Binder edits against a DUF2958 domain-containing protein

Target sequence: MQLITDEIRRQLPPLYTTENTSDPVAWVKYFTPDSSWTWYAAEFDGQDTFFGLVQGLEEELGYFSLAELQQARGPSGLPIERDLHFQPTPLSQLRQRIRT

Starting minibinder: MVKVKMEFKDGKYILTLTTIAKNGEDFIYEIVVDKNGEAEVVYSKPPYGSPDLLSPKDAEEFYKAIQEAVKEARKLLQ

Predicted complex (target, then binder):
């Protein structure tokens, strides 16, 4: 599956663009089909580096690599996928999805 | 309860895993394991559905079922 497209490149602002934004918008969601790891991208440098929200063992804002996502495999060896129905969502709304 | 179906076709295993999403609808992955043991999701229902459509408990059962099915398919391909 293609993790980055021309449309996504057009939607994602450069790194540091949301530095003074209280609640940046995530435009893209990546996920492991075989575990609970999720990446929400808010910024992209046009080459390799995203900034956004990473939900794994812990939830944190940080930077993550396109190349690393493309090479990564989940616990059962499945590639990371892009959620094609993900709607642009403020990061504050995504930080709460773990509660039940 | 996760339902698991395993079929062998054209030198590959096709694993169909089915459970119920939080909204009560079916949640399905079809996974192909090739002769090299490489696995990939090739079909999902709902289309492009991620496991966050499952409750945390159901998601954990689903992940375990995937792992067991892929492991069995790899063993049989040896």
């Amino acid at each position: 599956m293609q993790l980055i497209t021309d449309e996504i490149r057009r939607q994602l602002p450069p790194l540091y663009t949301t530095e003074n934004t209280s609640d940046p918008v995530a435009w893209v969601k990546y996920f492991t089909p075989d575990s609970s790891w999720t990446w929400y991208a808010a910024e992209f440098d046009g080459q390799d580096t995203f900034f956004g929200l990473v939900q794994g063992l812990e939830e944190e804002l940080g930077y993550f690599s396109l190349a690393e996502l493309q090479q990564a495999r989940g616990p059962s060896g499945l590639p990371i996928e892009r959620d094609l129905h993900f709607q642009p969502t403020p990061l504050s709304q995504l930080r709460q999805r773990i509660r039940t | 309860m996760v339902k698991v179906k395993m079929e062998f076709k054209d030198g590959k295993y096709i694993l169909t895993l089915t459970t119920i999403a939080k909204n009560g609808e079916d949640f399905i992955y079809e996974i192909v394991v090739d002769k090299n043991g490489e696995a990939e999701v090739v079909y999902s229902k709902p289309p492009y559905g991620s496991p966050d459509l499952l409750s945390p408990k159901d998601a954990e059962e689903f992940y375990k079922a995937i792992q067991e099915a892929v492991k069995e398919a790899r063993k049989l391909l040896q």

Every structure and outcome here is a computer prediction, not a laboratory measurement.

Q: Hypothetically, would Ser50→Met with Asp52→Gln make this binder worse at binding the target or better?

A: Much worse, by prediction, so the starting design remains the baseline. In its loop, Ser50 hydrogen-bonds to target Lys29 and rests against target Phe31, while Asp52 forms a salt bridge with that lysine. The candidate cannot be placed reliably on the target. Losing both the hydroxyl and the negative charge beside Lys29 is a plausible cause.

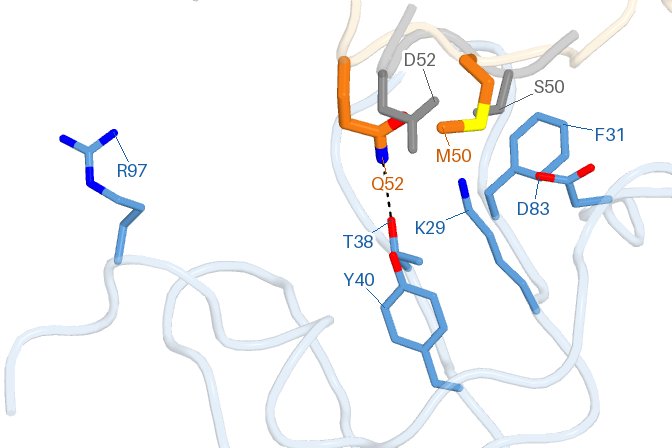
Ser50→Met and Asp52→Gln near target Lys29 and Phe31, with old side chains gray, new ones orange and target residues blue. The close-ups each come from a single predicted structure, whose polar contacts are dashed; the text goes by what most predictions agree on, which may be fewer bonds.

Q: Does combining Val41→Ile, Asp52→Glu and Ile66→Leu hurt the binder's binding?

A: Yes, predicted binding suffers badly, and the baseline stays. Strand residue Val41 lies against target Pro33 and Leu78, Asp52 pairs with target Lys29, and helix residue Ile66 meets target Asp34. All three edits are conservative, yet no dependable complex emerges. Shape and reach may matter as much as chemical class, though no one edit can be blamed.

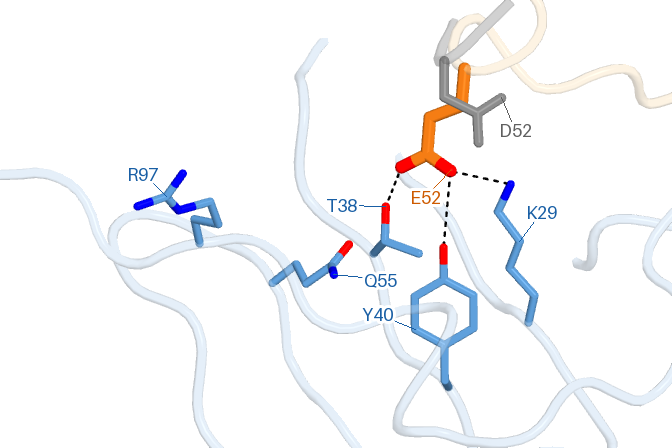
Asp52→Glu near target Lys29, Thr38 and Tyr40.

Q: What's the likely effect of Ile31→Ala, Pro51→Ile and Pro56→Arg?

A: Likely a large loss in binding, so none is kept. The binder's Ile31, in a strand, touches target Leu78. Pro51, in the loop, meets target Phe31 and Pro33, and Pro56, in the helix, meets target Thr100. The candidate's placement is uncertain, perhaps because it gives up both hydrophobic bulk and the stiffness of two prolines.

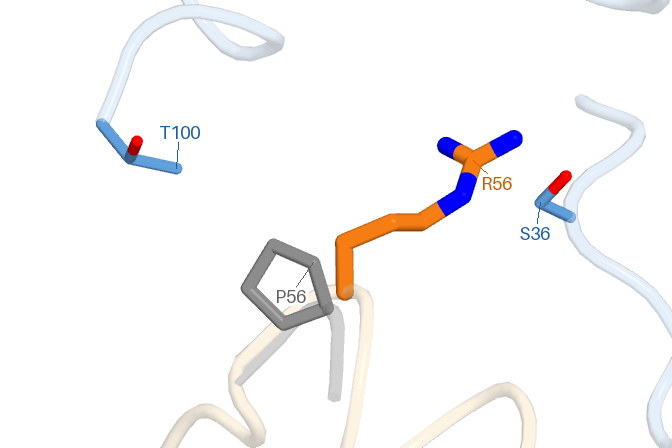
Pro56→Arg overlaid on the baseline's pose, with target Ser36 and Thr100.

Q: Hypothetically, would Thr19→Ala with Pro47→Glu weaken binding or strengthen it?

A: Strengthen it, in the model, and this becomes the baseline. Strand position 19 has no consistent target contact either way. Pro47 only grazed target His85, whereas Glu47 makes a backbone hydrogen bond to it. Binder Pro46 now also meets His85, Tyr63 reaches target Pro33, and Gln67 hydrogen-bonds to the backbone of target Asp34.

In exchange, Ile31 slips from target Leu78, Val41 leaves target Pro33, and Ser50 loses its bond to target Lys29. Removing the proline may let the loop settle differently, but the two edits' contributions cannot be separated.

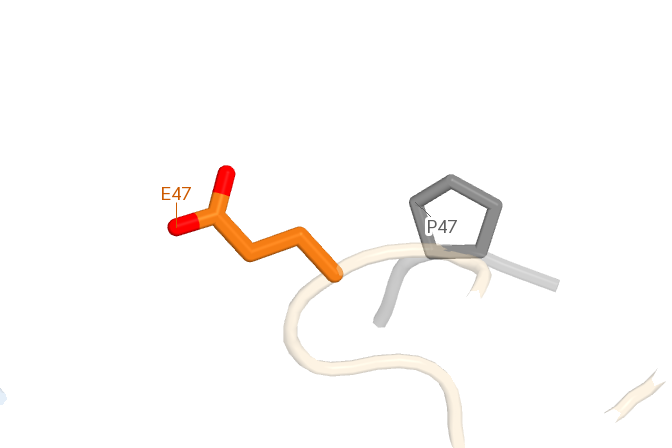
Pro47→Glu, with no target residue close enough to draw.

Q: Does Glu47→Gln with Gln67→Leu hurt binding?

A: Yes, severely in the prediction, and both are dropped. The model finds no convincing way to seat this candidate. Glu47 bonds to target His85 through the backbone, which glutamine could also do. Gln67 lies against target Pro75 and bonds to the backbone of target Asp34, which leucine's side chain cannot do, making that edit the likelier suspect.

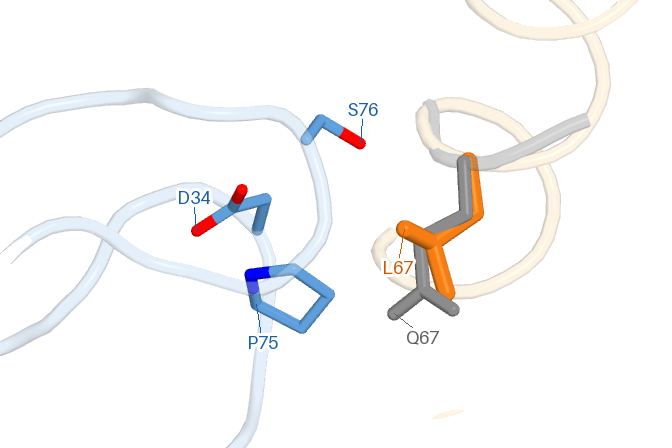
Gln67→Leu overlaid on the baseline's pose, with target Asp34, Pro75 and Ser76.

Q: What's the likely effect of Val41→Phe?

A: Likely a steep loss in binding, so valine stays. Val41 touches target Leu78, while phenylalanine leaves it for target Pro33 and Glu81. Ser50 regains its bond to target Lys29, without rescuing the candidate. The aromatic ring is probably too bulky for this spot.

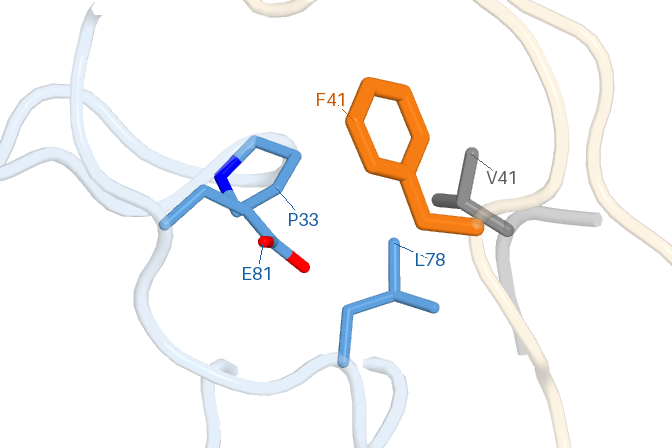
Val41→Phe among target Pro33, Leu78 and Glu81.

Q: Hypothetically, would Tyr48→Ile make binding worse or better?

A: Worse, as modelled, and tyrosine is retained. This loop residue lies against target Met1, Glu81 and Leu84. Isoleucine keeps those neighbors and adds target Phe31, and Val41 regains target Pro33, but Pro46 loses target His85. A broad ring may cover this patch better than a short branched chain, even though isoleucine has more partners.

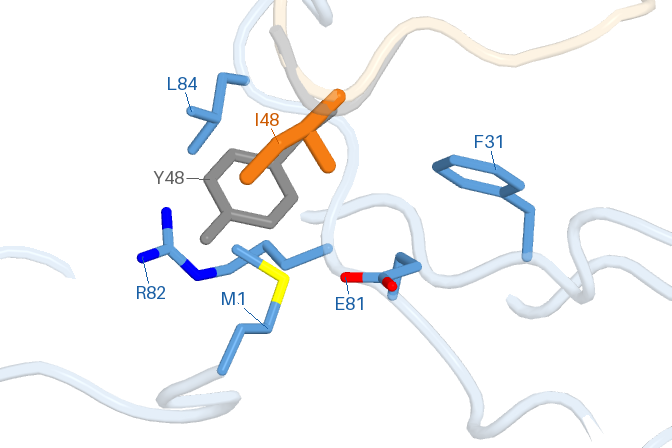
Tyr48→Ile near target Met1, Phe31, Glu81 and Leu84.

Q: Does Val41→Leu with Tyr63→Ser hurt binding?

A: Yes, computed binding falls sharply, and the baseline stands. From the helix, Tyr63 spans target Pro33, Asp34, Ser35 and Ser36, whereas little serine reaches only Ser35. Leu41 meets target Pro33 but gives up target Leu78. Both changes could contribute, since each abandons surface the baseline covers.

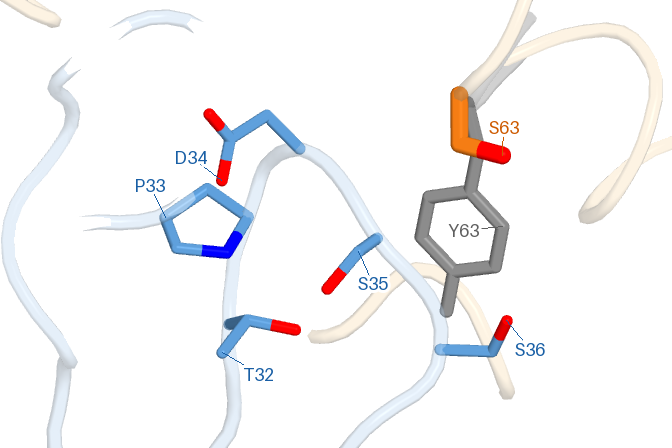
Tyr63→Ser beside the target loop from Thr32 to Ser36.

Q: What's the likely effect of Ile31→Leu with Pro51→Glu?

A: Likely a major loss in binding, so neither is adopted. The binder's Ile31 now only brushes target Leu78, while Pro51 rests on target Phe31. No trustworthy complex is found. Swapping a rigid, nonpolar ring for a charge beside phenylalanine may be the problem, although the strand edit could also disturb the binder's fold.

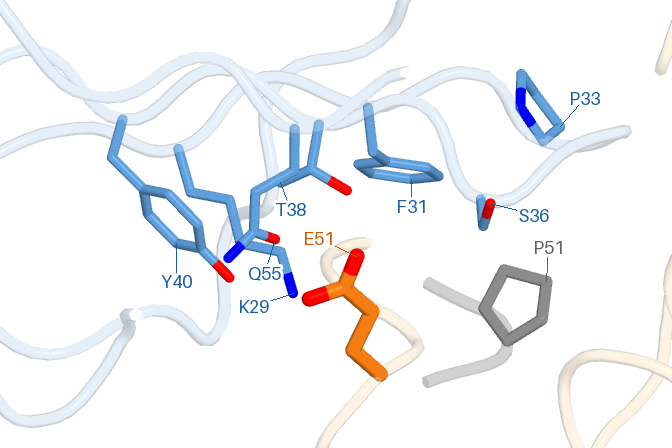
Pro51→Glu overlaid on the baseline's pose, with target Lys29, Phe31 and Pro33.

Q: Hypothetically, would Val41→Ile alone make binding worse or better?

A: Better, by prediction, and it enters the baseline. Valine touches target Leu78, and isoleucine holds that contact while also reaching target Pro33. Its extra carbon and valine-like branching seem to bridge the two, whereas phenylalanine and leucine each lost Leu78. This hints that the earlier setback involving Ile41 came from Asp52→Glu or Ile66→Leu, though the baseline differed then.

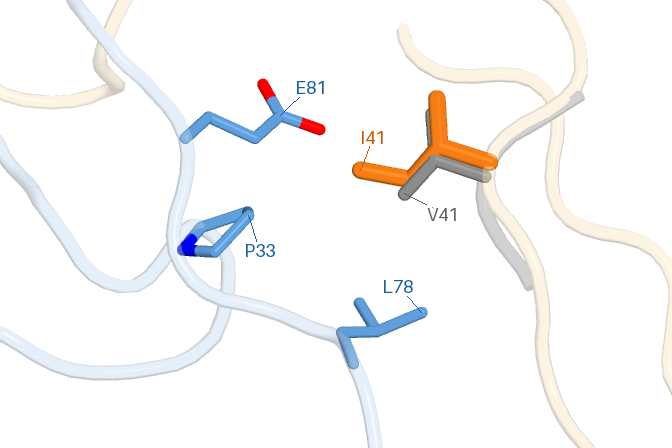
Val41→Ile with target Pro33, Leu78 and Glu81.

Q: Does Gly49→Ser with Ser50→Asn hurt binding?

A: Yes, it is predicted to hurt greatly, and the pair is discarded. Gly49 skims target Phe31 and His85, and serine also skims target Asp83. Asn50 keeps Ser50's contact with Phe31 and adds a hydrogen bond to target Lys29, while Tyr63 gains one to the backbone of target Ser35. However, binder Pro46 and Pro51 lose His85 and Phe31 respectively. The loop may need glycine's backbone freedom more than extra hydrogen bonds.

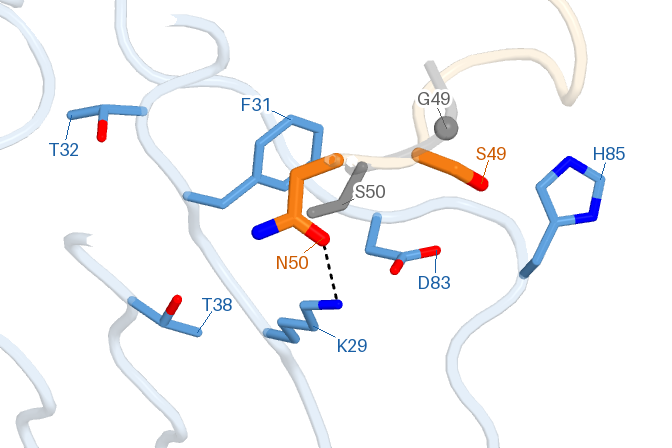
Ser50→Asn and Gly49→Ser near target Lys29, Phe31, Asp83 and His85.

Q: What's the likely effect of Pro56→Gly?

A: Likely no real change in binding, and proline stays. Neither residue holds a lasting target contact in this baseline. Binder Pro51 loses target Phe31 at no evident cost, suggesting that this contact is dispensable.

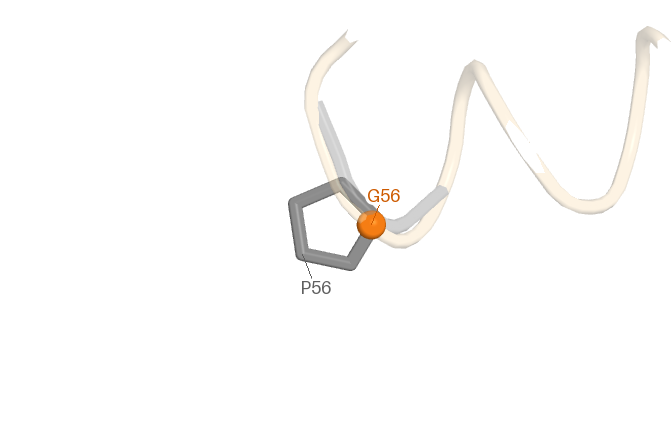
Pro56→Gly, with no target residue within drawing range.

Q: Hypothetically, would Met1→Gly, Leu53→Glu and Ser55→Pro leave binding worse or better?

A: Better, as computed, and all three join the baseline. None of the original residues engages the target consistently, nor do Gly1 and Pro55. Glu53 sits near target Asp83, a like charge, and Pro51 loses target Phe31. These contacts do not explain the gain. Proline might steady the loop just before the helix, but it is not tested alone.

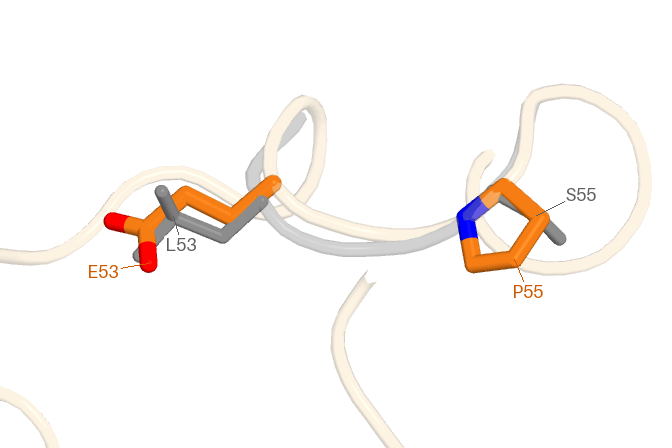
Leu53→Glu and Ser55→Pro, with no target residue near enough to show.

Q: Does combining Glu40→Lys, Glu47→Pro and Tyr63→Met hurt binding?

A: Yes, modelled binding drops a long way, so the baseline holds. The binder's strand position 40 only grazes target Leu78 with either charge. Pro47 keeps the backbone bond to target His85, so that bond does not require glutamate. Met63 covers target Asp34 through Ser36 but misses Pro33. Binder Pro51 regains target Phe31, while Tyr48 loses target Glu81. Poorer coverage by these two tyrosine positions may account for the drop.

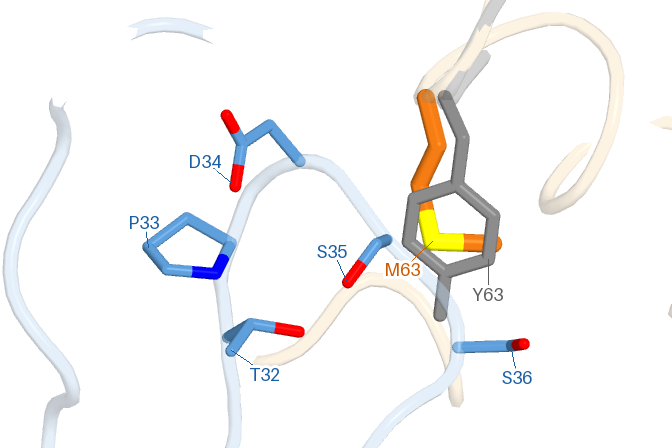
Tyr63→Met along target Pro33, Asp34, Ser35 and Ser36.

Q: What's the likely effect of Pro46→Ser with Val70→Ile?

A: Likely a loss in binding, and neither is carried forward. Serine gives up Pro46's contact with target His85. In the helix, Ile70 keeps valine's contact with target Ser76 and adds target Leu78. Binder Ile31 and Pro51 regain target Leu78 and Phe31 respectively, but Tyr48 leaves target Glu81 and Leu84. The loop's losses apparently outweigh the gains.

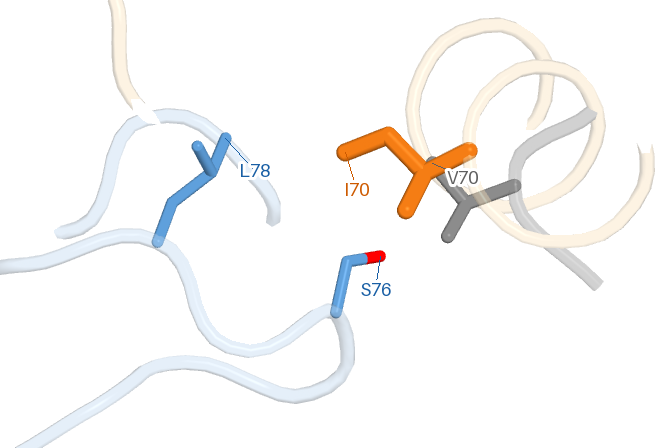
Val70→Ile beside target Ser76 and Leu78.

Q: Hypothetically, would Glu47→Pro, Gly49→Ser and Ser50→Asn make binding worse or better?

A: Worse, in the prediction, so the loop is left alone. Pro47 keeps the backbone bond to target His85 and also leans against it. Ser49 again skims target Asp83, and Asn50 again bonds to target Lys29. Asp52 escapes its like-charge encounter with Asp83, but Tyr48 loses target Glu81. As before, the added bond seems insufficient to pay for altering this loop.

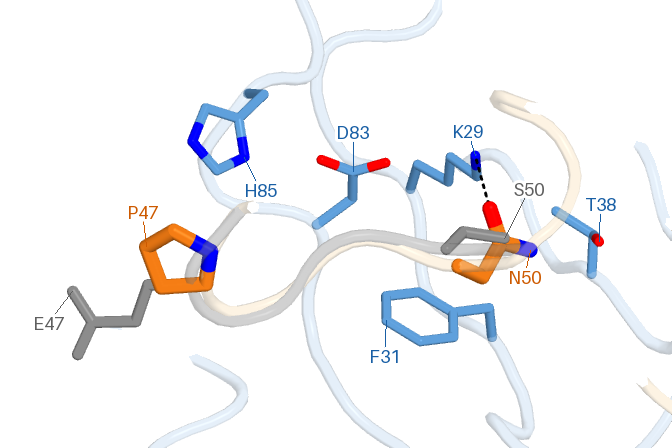
Ser50→Asn and Glu47→Pro near target Lys29, Phe31 and His85.

Q: Does Lys5→Glu hurt binding?

A: No, predicted binding is essentially unchanged, and lysine stays. This position in the first strand makes no regular target contact with either residue, which probably explains why reversing its charge matters so little.

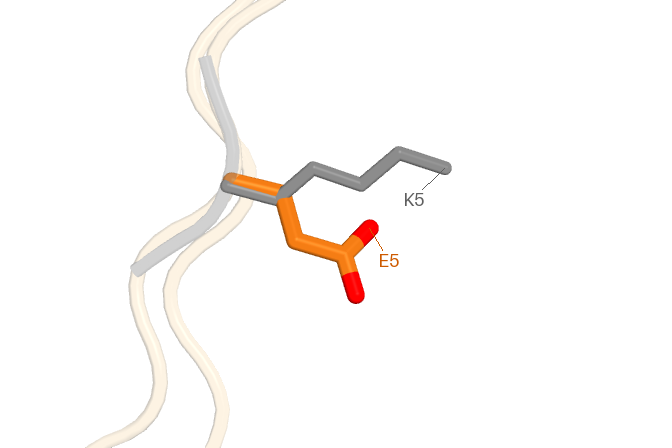
Lys5→Glu, with no target residue close enough to appear.

Q: What's the likely effect of Glu60→Arg, Tyr63→Phe and Gln67→Arg?

A: Likely a heavy loss in binding, leaving the baseline in place. Along the helix, Glu60 brushes target Ser36, Tyr63 covers target Pro33 through Ser36, and Gln67 bonds to target Asp34's backbone and touches Pro75. The candidate has no reliable position on the target. The long arginines or the missing hydroxyl could be responsible.

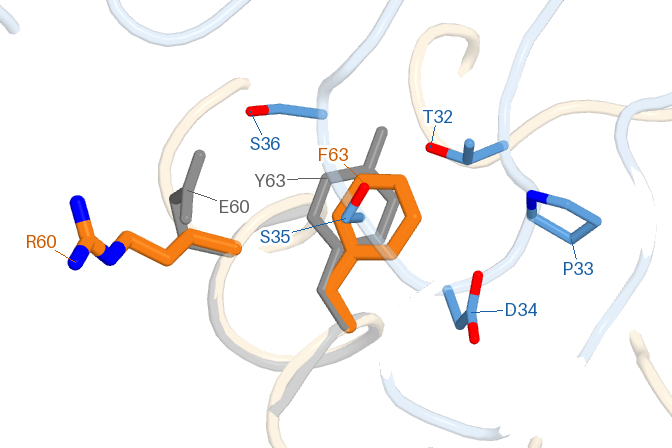
Tyr63→Phe and Glu60→Arg overlaid on the baseline's pose, with target Thr32 through Ser36.

The best design carries Met1→Gly, Thr19→Ala, Val41→Ile, Pro47→Glu, Leu53→Glu and Ser55→Pro. It is predicted to bind far better than the start, with a confidently modelled interface.

Final sequence: GVKVKMEFKDGKYILTLTAIAKNGEDFIYEIVVDKNGEAEIVYSKPEYGSPDELPPKDAEEFYKAIQEAVKEARKLLQ

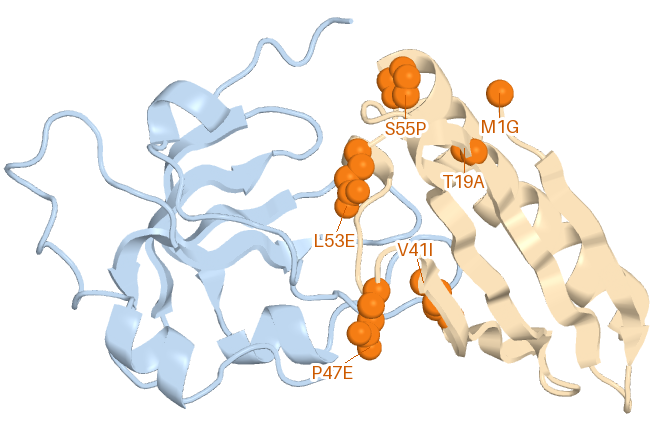
The whole final complex, with the target pale blue, the binder pale orange and side chains that differ from the start as orange spheres.

Q: What does this target want from a binder?

A: The predictions favor close coverage of target Pro33 through Ser36. Binder Ile41 supplies a medium, branched hydrophobic side chain between target Pro33 and Leu78, and Tyr63 lays a broad ring along that loop. Polar Gln67 bonds to target Asp34's backbone. Binder Tyr29, Ile66, Val70 and Arg74 add support at target Pro33, Asp34 and Ser76, though none is tested alone.

In the binder's loop, the predictions favor Pro46 and the backbone of Glu47 against target His85, aromatic Tyr48 over target Met1, Glu81 and Leu84, small residues at 49 and 50, and Asp52 paired with target Lys29.

They argue against phenylalanine at 41 and isoleucine at 48. Every candidate replacing binder Ser50, Pro51, Asp52, Tyr63 or Gln67 also fares worse, though always with other edits present. Extra contacts, including another hydrogen bond to target Lys29, appear not to be worth disturbing this fit.